# Reading a minibinder's interface, swap by swap

A lone histidine stands among the acidic and nonpolar side chains of a mostly helical site on our target, a DUF2508 family protein from Lachnospiraceae. Facing it is an 85-residue minibinder.

Target: MLTADDFLEETMAARVSQILEGDDRQAQELYGKQEAFIQGMEPDRKVQFEELIEDMIMWGARQCHLVYKAAFLDGLRLGHKAF

Starting binder: MSKRKLIFLLLYELEVKLDRIANSTDDPKELLKAVEKSVKEAKKAAKSKGFELTEDDEAAIKRRLKKFLARKAREKGLPPEPYES

In silico complex, binder last:
Amino acid sequence: MLTADDFLEETMAARVSQILEGDDRQAQELYGKQEAFIQGMEPDRKVQFEELIEDMIMWGARQCHLVYKAAFLDGLRLGHKAF
Amino acid sequence: MSKRKLIFLLLYELEVKLDRIANSTDDPKELLKAVEKSVKEAKKAAKSKGFELTEDDEAAIKRRLKKFLARKAREKGLPPEPYES
């Protein structure tokens, strides 16, 4: 059963995802470097490396979520005091 | 936006939703059902943005969501084996 807090978390995740959407030109350059680096690697090592990169990307998205939530709540506290 | 970036953003949103469900139930049957629903939602969300997920894409998403549930189970002291098949 979803609570109001659950709905808020899902809404913030959607907003963070929207913010992270955008020009991914720099991301394409990094993907290209990844492909060049793993070229010629043994298949088992390539899979392990790709999984590490995926874990790092997901960790980064989680960090964005934490920062967004903290900033959102700080903004609410500041706005409450002003009114 | 690249297909690879879209899939990671979808995984992020799906993990947030799945985390909330996992906080409300420990039943592996219910959680695995939520994974299957999440894969279907990912397919629809990708299509709405002009991307078709392959069977390999869907399997990769499912595998990562199960990996997430196995990690949560271990953190709770619960058996991770239902999610490690």
């Amino acid at each position: 059963m979803l609570t109001a807090d659950d709905f808020l978390e899902e809404t913030m995740a959607a907003r963070v995802s929207q913010i992270l959407e955008g020009d991914d030109r720099q991301a394409q350059e990094l993907y290209g470097k990844q492909e060049a680096f793993i070229q010629g690697m043994e298949p088992d090592r390539k899979v392990q490396f790709e999984e590490l990169i995926e874990d790092m990307i997901m960790w980064g998205a989680r960090q964005c979520h934490l920062v967004y939530k903290a900033a959102f709540l700080d903004g609410l506290r500041l706005g409450h005091k002003a009114f | 936006m690249s297909k690879r970036k879209l899939i990671f953003l979808l995984l992020y949103e799906l993990e947030v939703k799945l985390d909330r469900i996992a906080n409300s139930t420990d039943d592996p049957k219910e959680l695995l059902k939520a994974v299957e629903k999440s894969v279907k939602e990912a397919k629809k969300a990708a299509k709405s943005k002009g991307f078709e997920l392959t069977e390999d894409d869907e399997a990769a998403i499912k595998r990562r969501l199960k990996k997430f549930l196995a990690r949560k189970a271990r953190e709770k002291g619960l058996p991770p084996e239902p999610y490690e098949s």

The binder's first helix lies along the site, with its Y12 meeting that histidine, H65, while its third helix reaches target E54 and D55. Every swap is in the binder, and the parent is the best design so far. All structures and binding effects here are model predictions, so experiments might show otherwise.

## Design 1: R4Y/K17Y

Does R4Y/K17Y gain or lose affinity?

Result: It is predicted to lose a great deal. In the parent's first helix, R4 touches target Y31 and hydrogen-bonds to Q34, while K17 rests against target E10. The variant has no reliable placement. Removing two positive charges may matter on this acidic surface, but neither swap is tested alone.

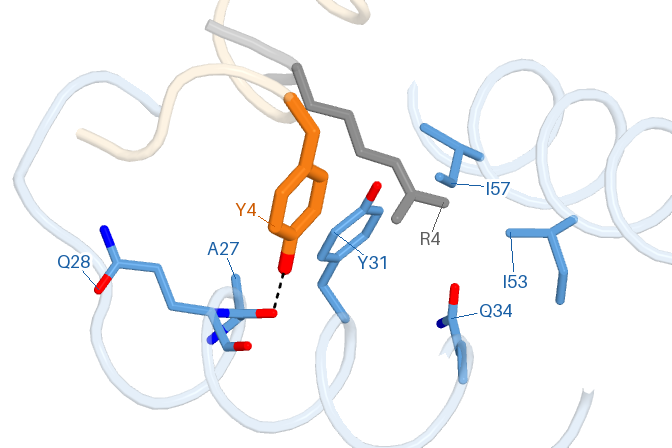
R4Y near target Y31 and Q34, with the old side chain gray, the new one orange and target residues blue. Here and below, any dashes link polar atoms that lie close in one sampled model; a bond that most other predictions lack is treated as absent in the text.

## Design 2: E15R

Does E15R help, hurt or make no difference?

Result: It hurts predicted binding. E15 lies against target M58, and the arginine variant cannot be placed with confidence. Repulsion from nearby target R62 is a plausible cause.

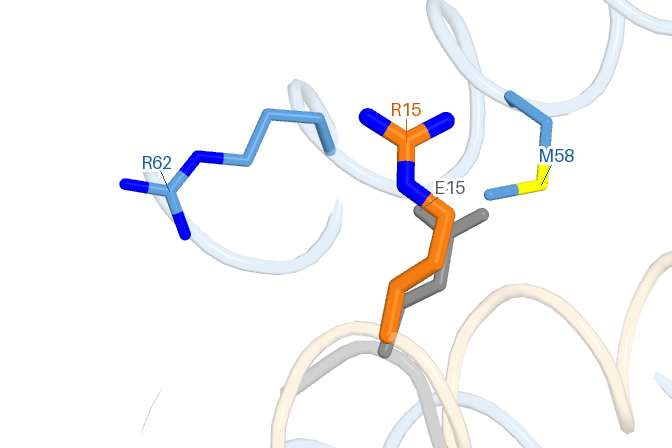
E15R beside target M58 and R62.

## Design 3: A60R

Does A60R damage the interface?

Result: No, predicted binding benefits. On the third helix, A60 makes no lasting contact, whereas arginine reaches target E54 to form a salt bridge. Binder R4 also pairs with target E50 and E54, although binder K67 loses target D55. Matching this acidic patch with positive charge probably explains the gain, and A60R carries forward.

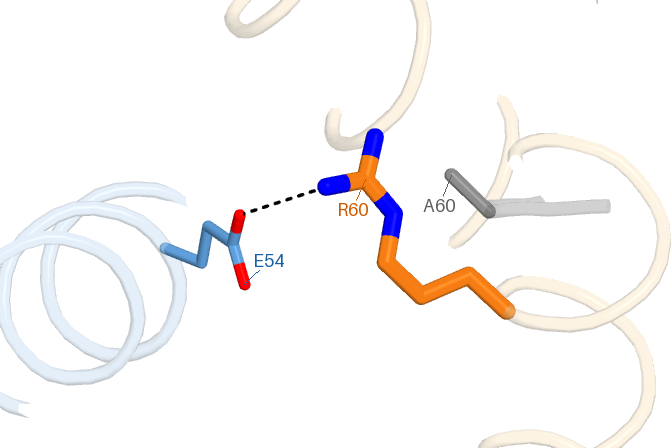
A60R beside target E54.

## Design 4: L11K

Where does L11K land relative to the parent?

Result: Below it in predicted binding. The first-helix leucine packs against target M58. Lysine gives that up for a salt bridge to target E54, while binder R4 loses its bridges to the acidic patch. The new charge may simply displace an existing one.

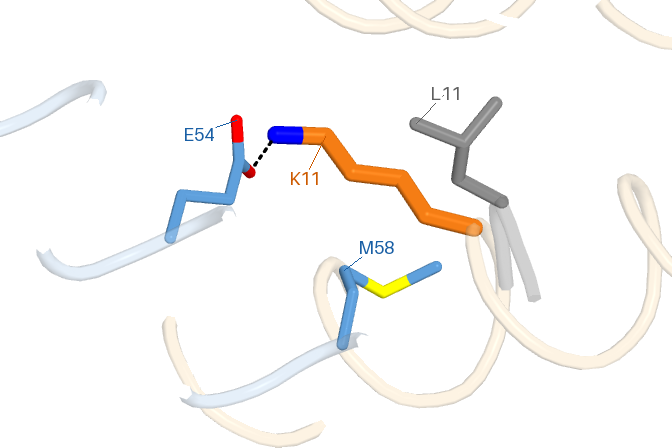
L11K near target E54 and M58.

## Design 5: E15P

Is the binder improved by E15P?

Result: It appears not; predicted binding worsens sharply. In this parent, E15 both touches target M58 and pairs with R62. Proline removes the charge and lacks the backbone NH that a helix needs, which may explain why no dependable complex emerges.

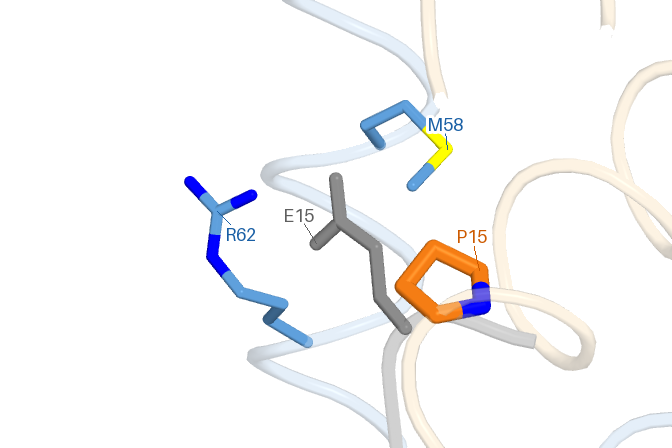
E15P near target M58 and R62.

## Design 6: R20N/S24K

Does binding get worse or better with R20N/S24K?

Result: Better, the prediction says. Late in the first helix, R20 forms a salt bridge with target D6, and S24 only grazes target M1. Now K24 takes over the bridge, while N20 hydrogen-bonds to target E10 and the backbone of D6. The pair seems to divide the work well, though neither swap can claim the credit alone. Both carry forward.

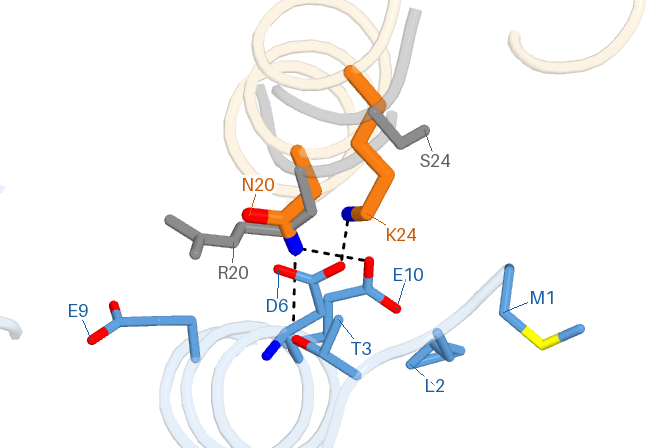
R20N/S24K near target M1, D6 and E10.

## Design 7: L11K

On this new parent, does L11K gain or lose affinity?

Result: It loses predicted affinity again. This time lysine keeps contact with target M58 while pairing with E54, so lost packing cannot be the whole explanation. In both designs binder R4 loses its bridges to target E50 and E54, which suggests competition between the two positive side chains.

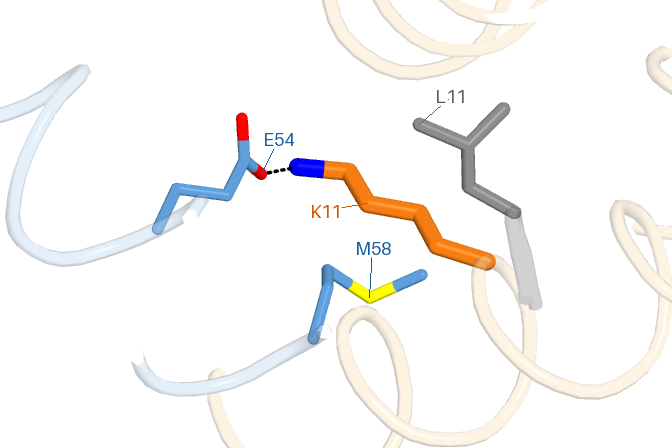
L11K beside target E54 and M58.

## Design 8: Y12D

How would you rate Y12D: helpful, harmful or neutral?

Result: Very harmful to predicted binding. Y12 sits at the center of the interface, touching target A13, V16, S17, M58, A61 and R62 and hydrogen-bonding to H65. With aspartate, the binder has no trustworthy position. A short, charged side chain probably cannot fill this largely nonpolar hollow.

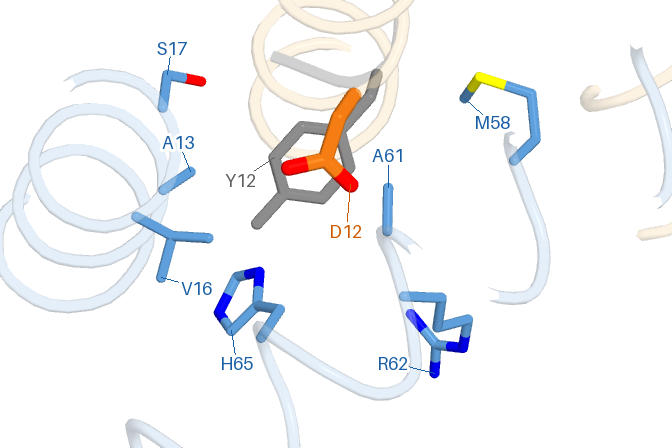
Y12D among target A13, V16, A61 and H65.

## Design 9: R4F/Y12H

Does the interface suffer with R4F/Y12H?

Result: No, predicted binding holds about level. H12 keeps the hydrogen bond to target H65 and contact with A13, V16 and A61, so a smaller polar ring seems able to do much of tyrosine's job. F4 trades salt bridges for packing against target Y31 and I57, while binder R63 and R64 gain bridges. Gains and losses may cancel, and the parent stays.

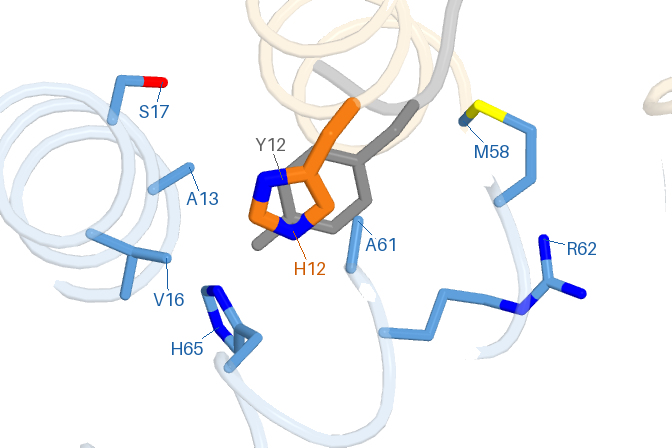
Y12H among target A13, V16, A61 and H65.

## Design 10: F8W

Does F8W finish above, below or level with the parent?

Result: Below it, by prediction. F8, on the first helix, touches target E54, I57 and M58. Tryptophan keeps only I57, and binder R4 loses its salt bridges. The larger ring probably fits poorly between the helices.

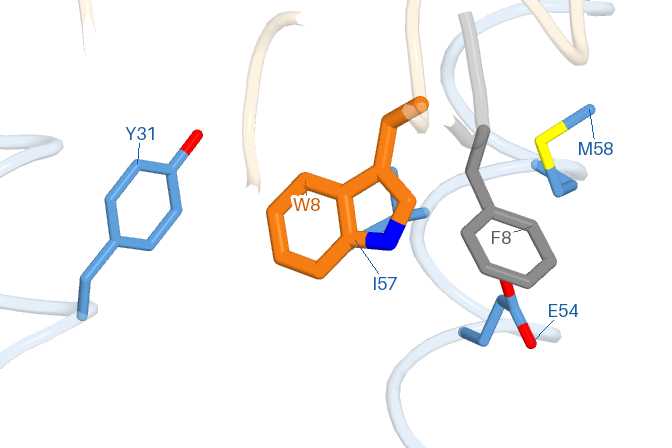
F8W near target E54, I57 and M58.

## Design 11: R4N/N20H

Is R4N/N20H an improvement?

Result: It appears not; modelled binding falls steeply. H20 still touches target D6 and hydrogen-bonds to E10, but loses the backbone bond to D6. N4 gives up the bridges to target E50 and E54 and merely brushes Y31. Unlike phenylalanine, it offers little packing in exchange, though either swap could be responsible.

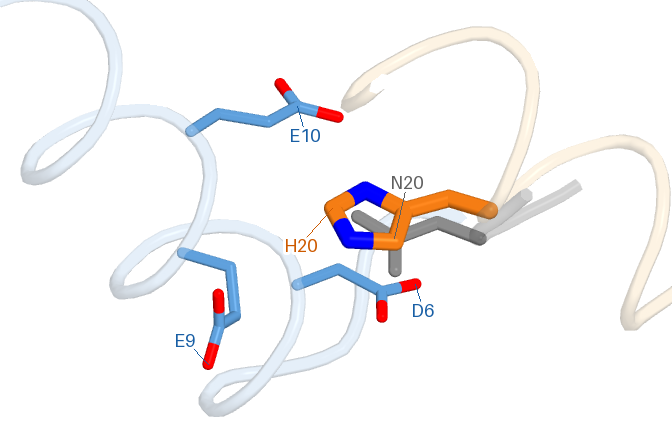
N20H near target D6 and E10.

## Design 12: F8A

With F8A, does the hold on the target weaken or strengthen?

Result: It strengthens, according to the prediction. Alanine still touches target E54 and I57 but leaves M58, and binder K5 and L9 now reach I57 too. Removing the ring may let the helix settle closer, outweighing the lost bridges from binder R4 to target E54 and binder E15 to target R62. F8A carries forward.

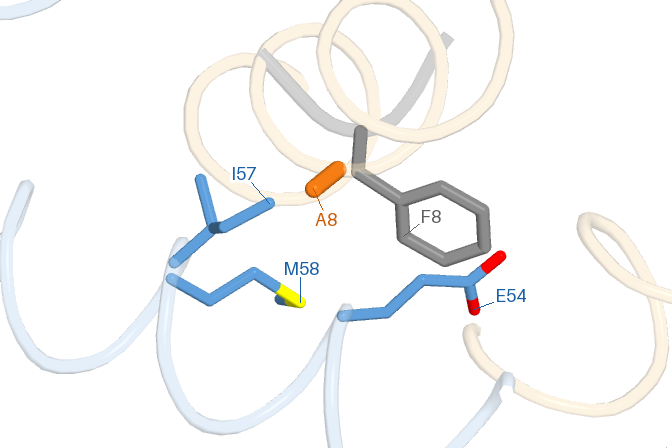
F8A near target E54, I57 and M58.

## Design 13: L9G/E13L

Is affinity gained or lost with L9G/E13L?

Result: Much of the predicted affinity is lost. Binder L9 packs against target L20, E21 and I57, whereas glycine scarcely reaches S17 and may loosen the first helix. L13 touches target A13 and A14 but cannot make glutamate's hydrogen bond to S17. Both losses could contribute.

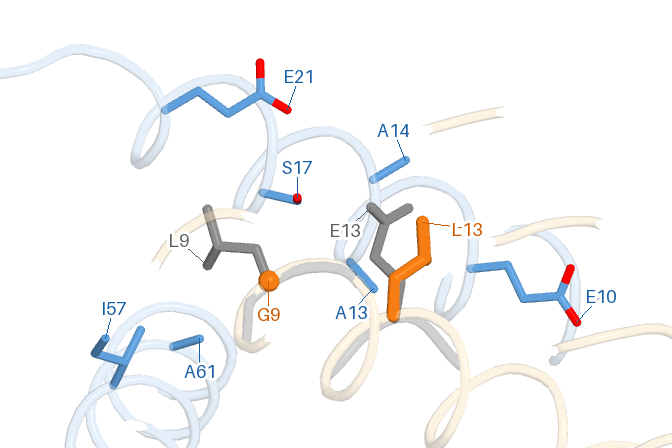
L9G/E13L near target A13, A14, S17, E21 and I57.

## Design 14: S2K

Does S2K help, hurt or leave things alone?

Result: It is about neutral in the prediction. In the binder's opening loop, serine and lysine both touch target Y31. The added charge finds no salt-bridge partner, which may be why little changes. The parent stays.

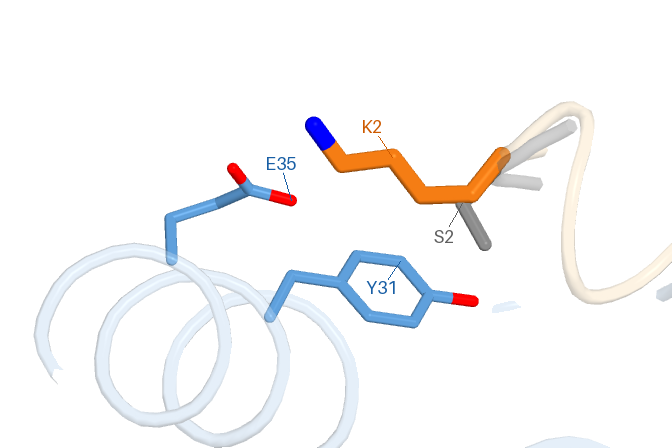
S2K near target Y31 and E35.

## Design 15: A8E

Does A8E harm the interface?

Result: Yes, predicted binding suffers badly. Glutamate hydrogen-bonds to target Y31 and keeps I57, but loses contact with E54, while binder R4 loses its bridge to target E35. A negative charge in a tight space near target E54 probably costs more than the hydrogen bond repays.

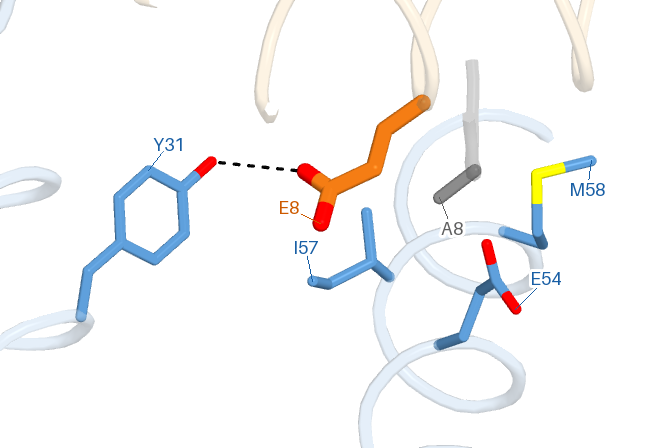
A8E near target Y31, E54 and I57.

## Design 16: Y12R/E13F

Where does Y12R/E13F stand against the parent?

Result: Below it in computed binding. R12 preserves the hydrogen bond to target H65 but leaves A13 and V16. F13 touches target A13 and A14 and loses the bond to S17. Keeping the H65 bond is apparently not enough, though the swaps cannot be judged separately.

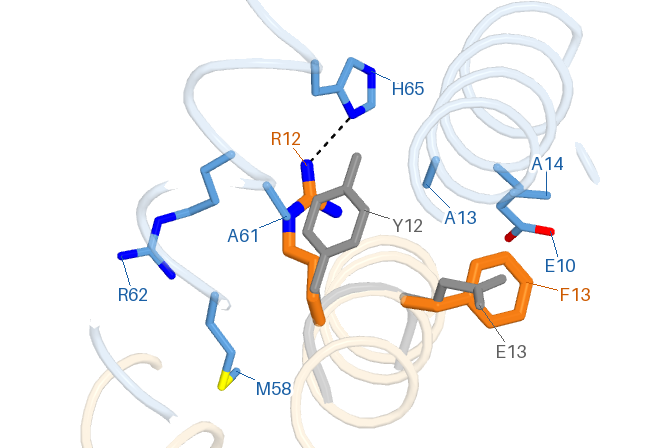
Y12R/E13F near target A13, A14, A61 and H65.

## Design 17: A59K

Does A59K improve the binder?

Result: It appears not; predicted binding hardly changes. Although it neighbors binder R60 on the third helix, position 59 makes no lasting target contact with either side chain. Positive charge seems to need a partner within reach, and the parent stays.

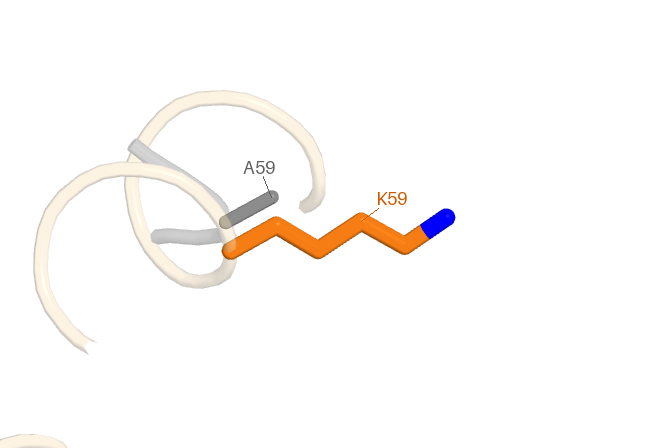
A59K, with no target residue close enough to draw.

## The best design and what the target wants

The best design is design 12, carrying F8A/R20N/S24K/A60R. It is predicted to bind far better than the starting binder, with a confidently modelled interface.

Final binder: MSKRKLIALLLYELEVKLDNIANKTDDPKELLKAVEKSVKEAKKAAKSKGFELTEDDEARIKRRLKKFLARKAREKGLPPEPYES

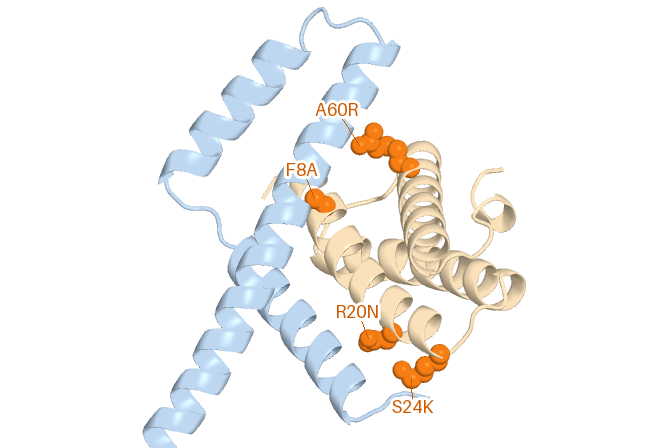
The final complex, with the target pale blue, the binder pale orange and side chains that differ from the start as orange spheres.

The predictions favor a first helix anchored by a polar ring at binder position 12, covering target A13, V16 and A61 and hydrogen-bonding to H65. Tyrosine serves, and histidine is tolerated alongside R4F. They favor a small alanine at binder position 8 and leucine at 11, the latter against target M58. Binder L9 and E13, which meet target L20 and S17 respectively, look worth keeping, although they are only changed in paired swaps. Glutamate at 15 fares better than either replacement.

Around this core, the predictions favor polar and positive side chains that reach the target's acids: binder N20 and K24 together at target D6 and E10, and binder R60 at target E50 and E54, with binder R4, R63 and R64 adding salt bridges. Extra lysines at binder positions 2 and 59 bring no predicted gain. The choices to avoid are bulk or negative charge at 8, lysine at 11, aspartate at 12, and arginine or proline at 15.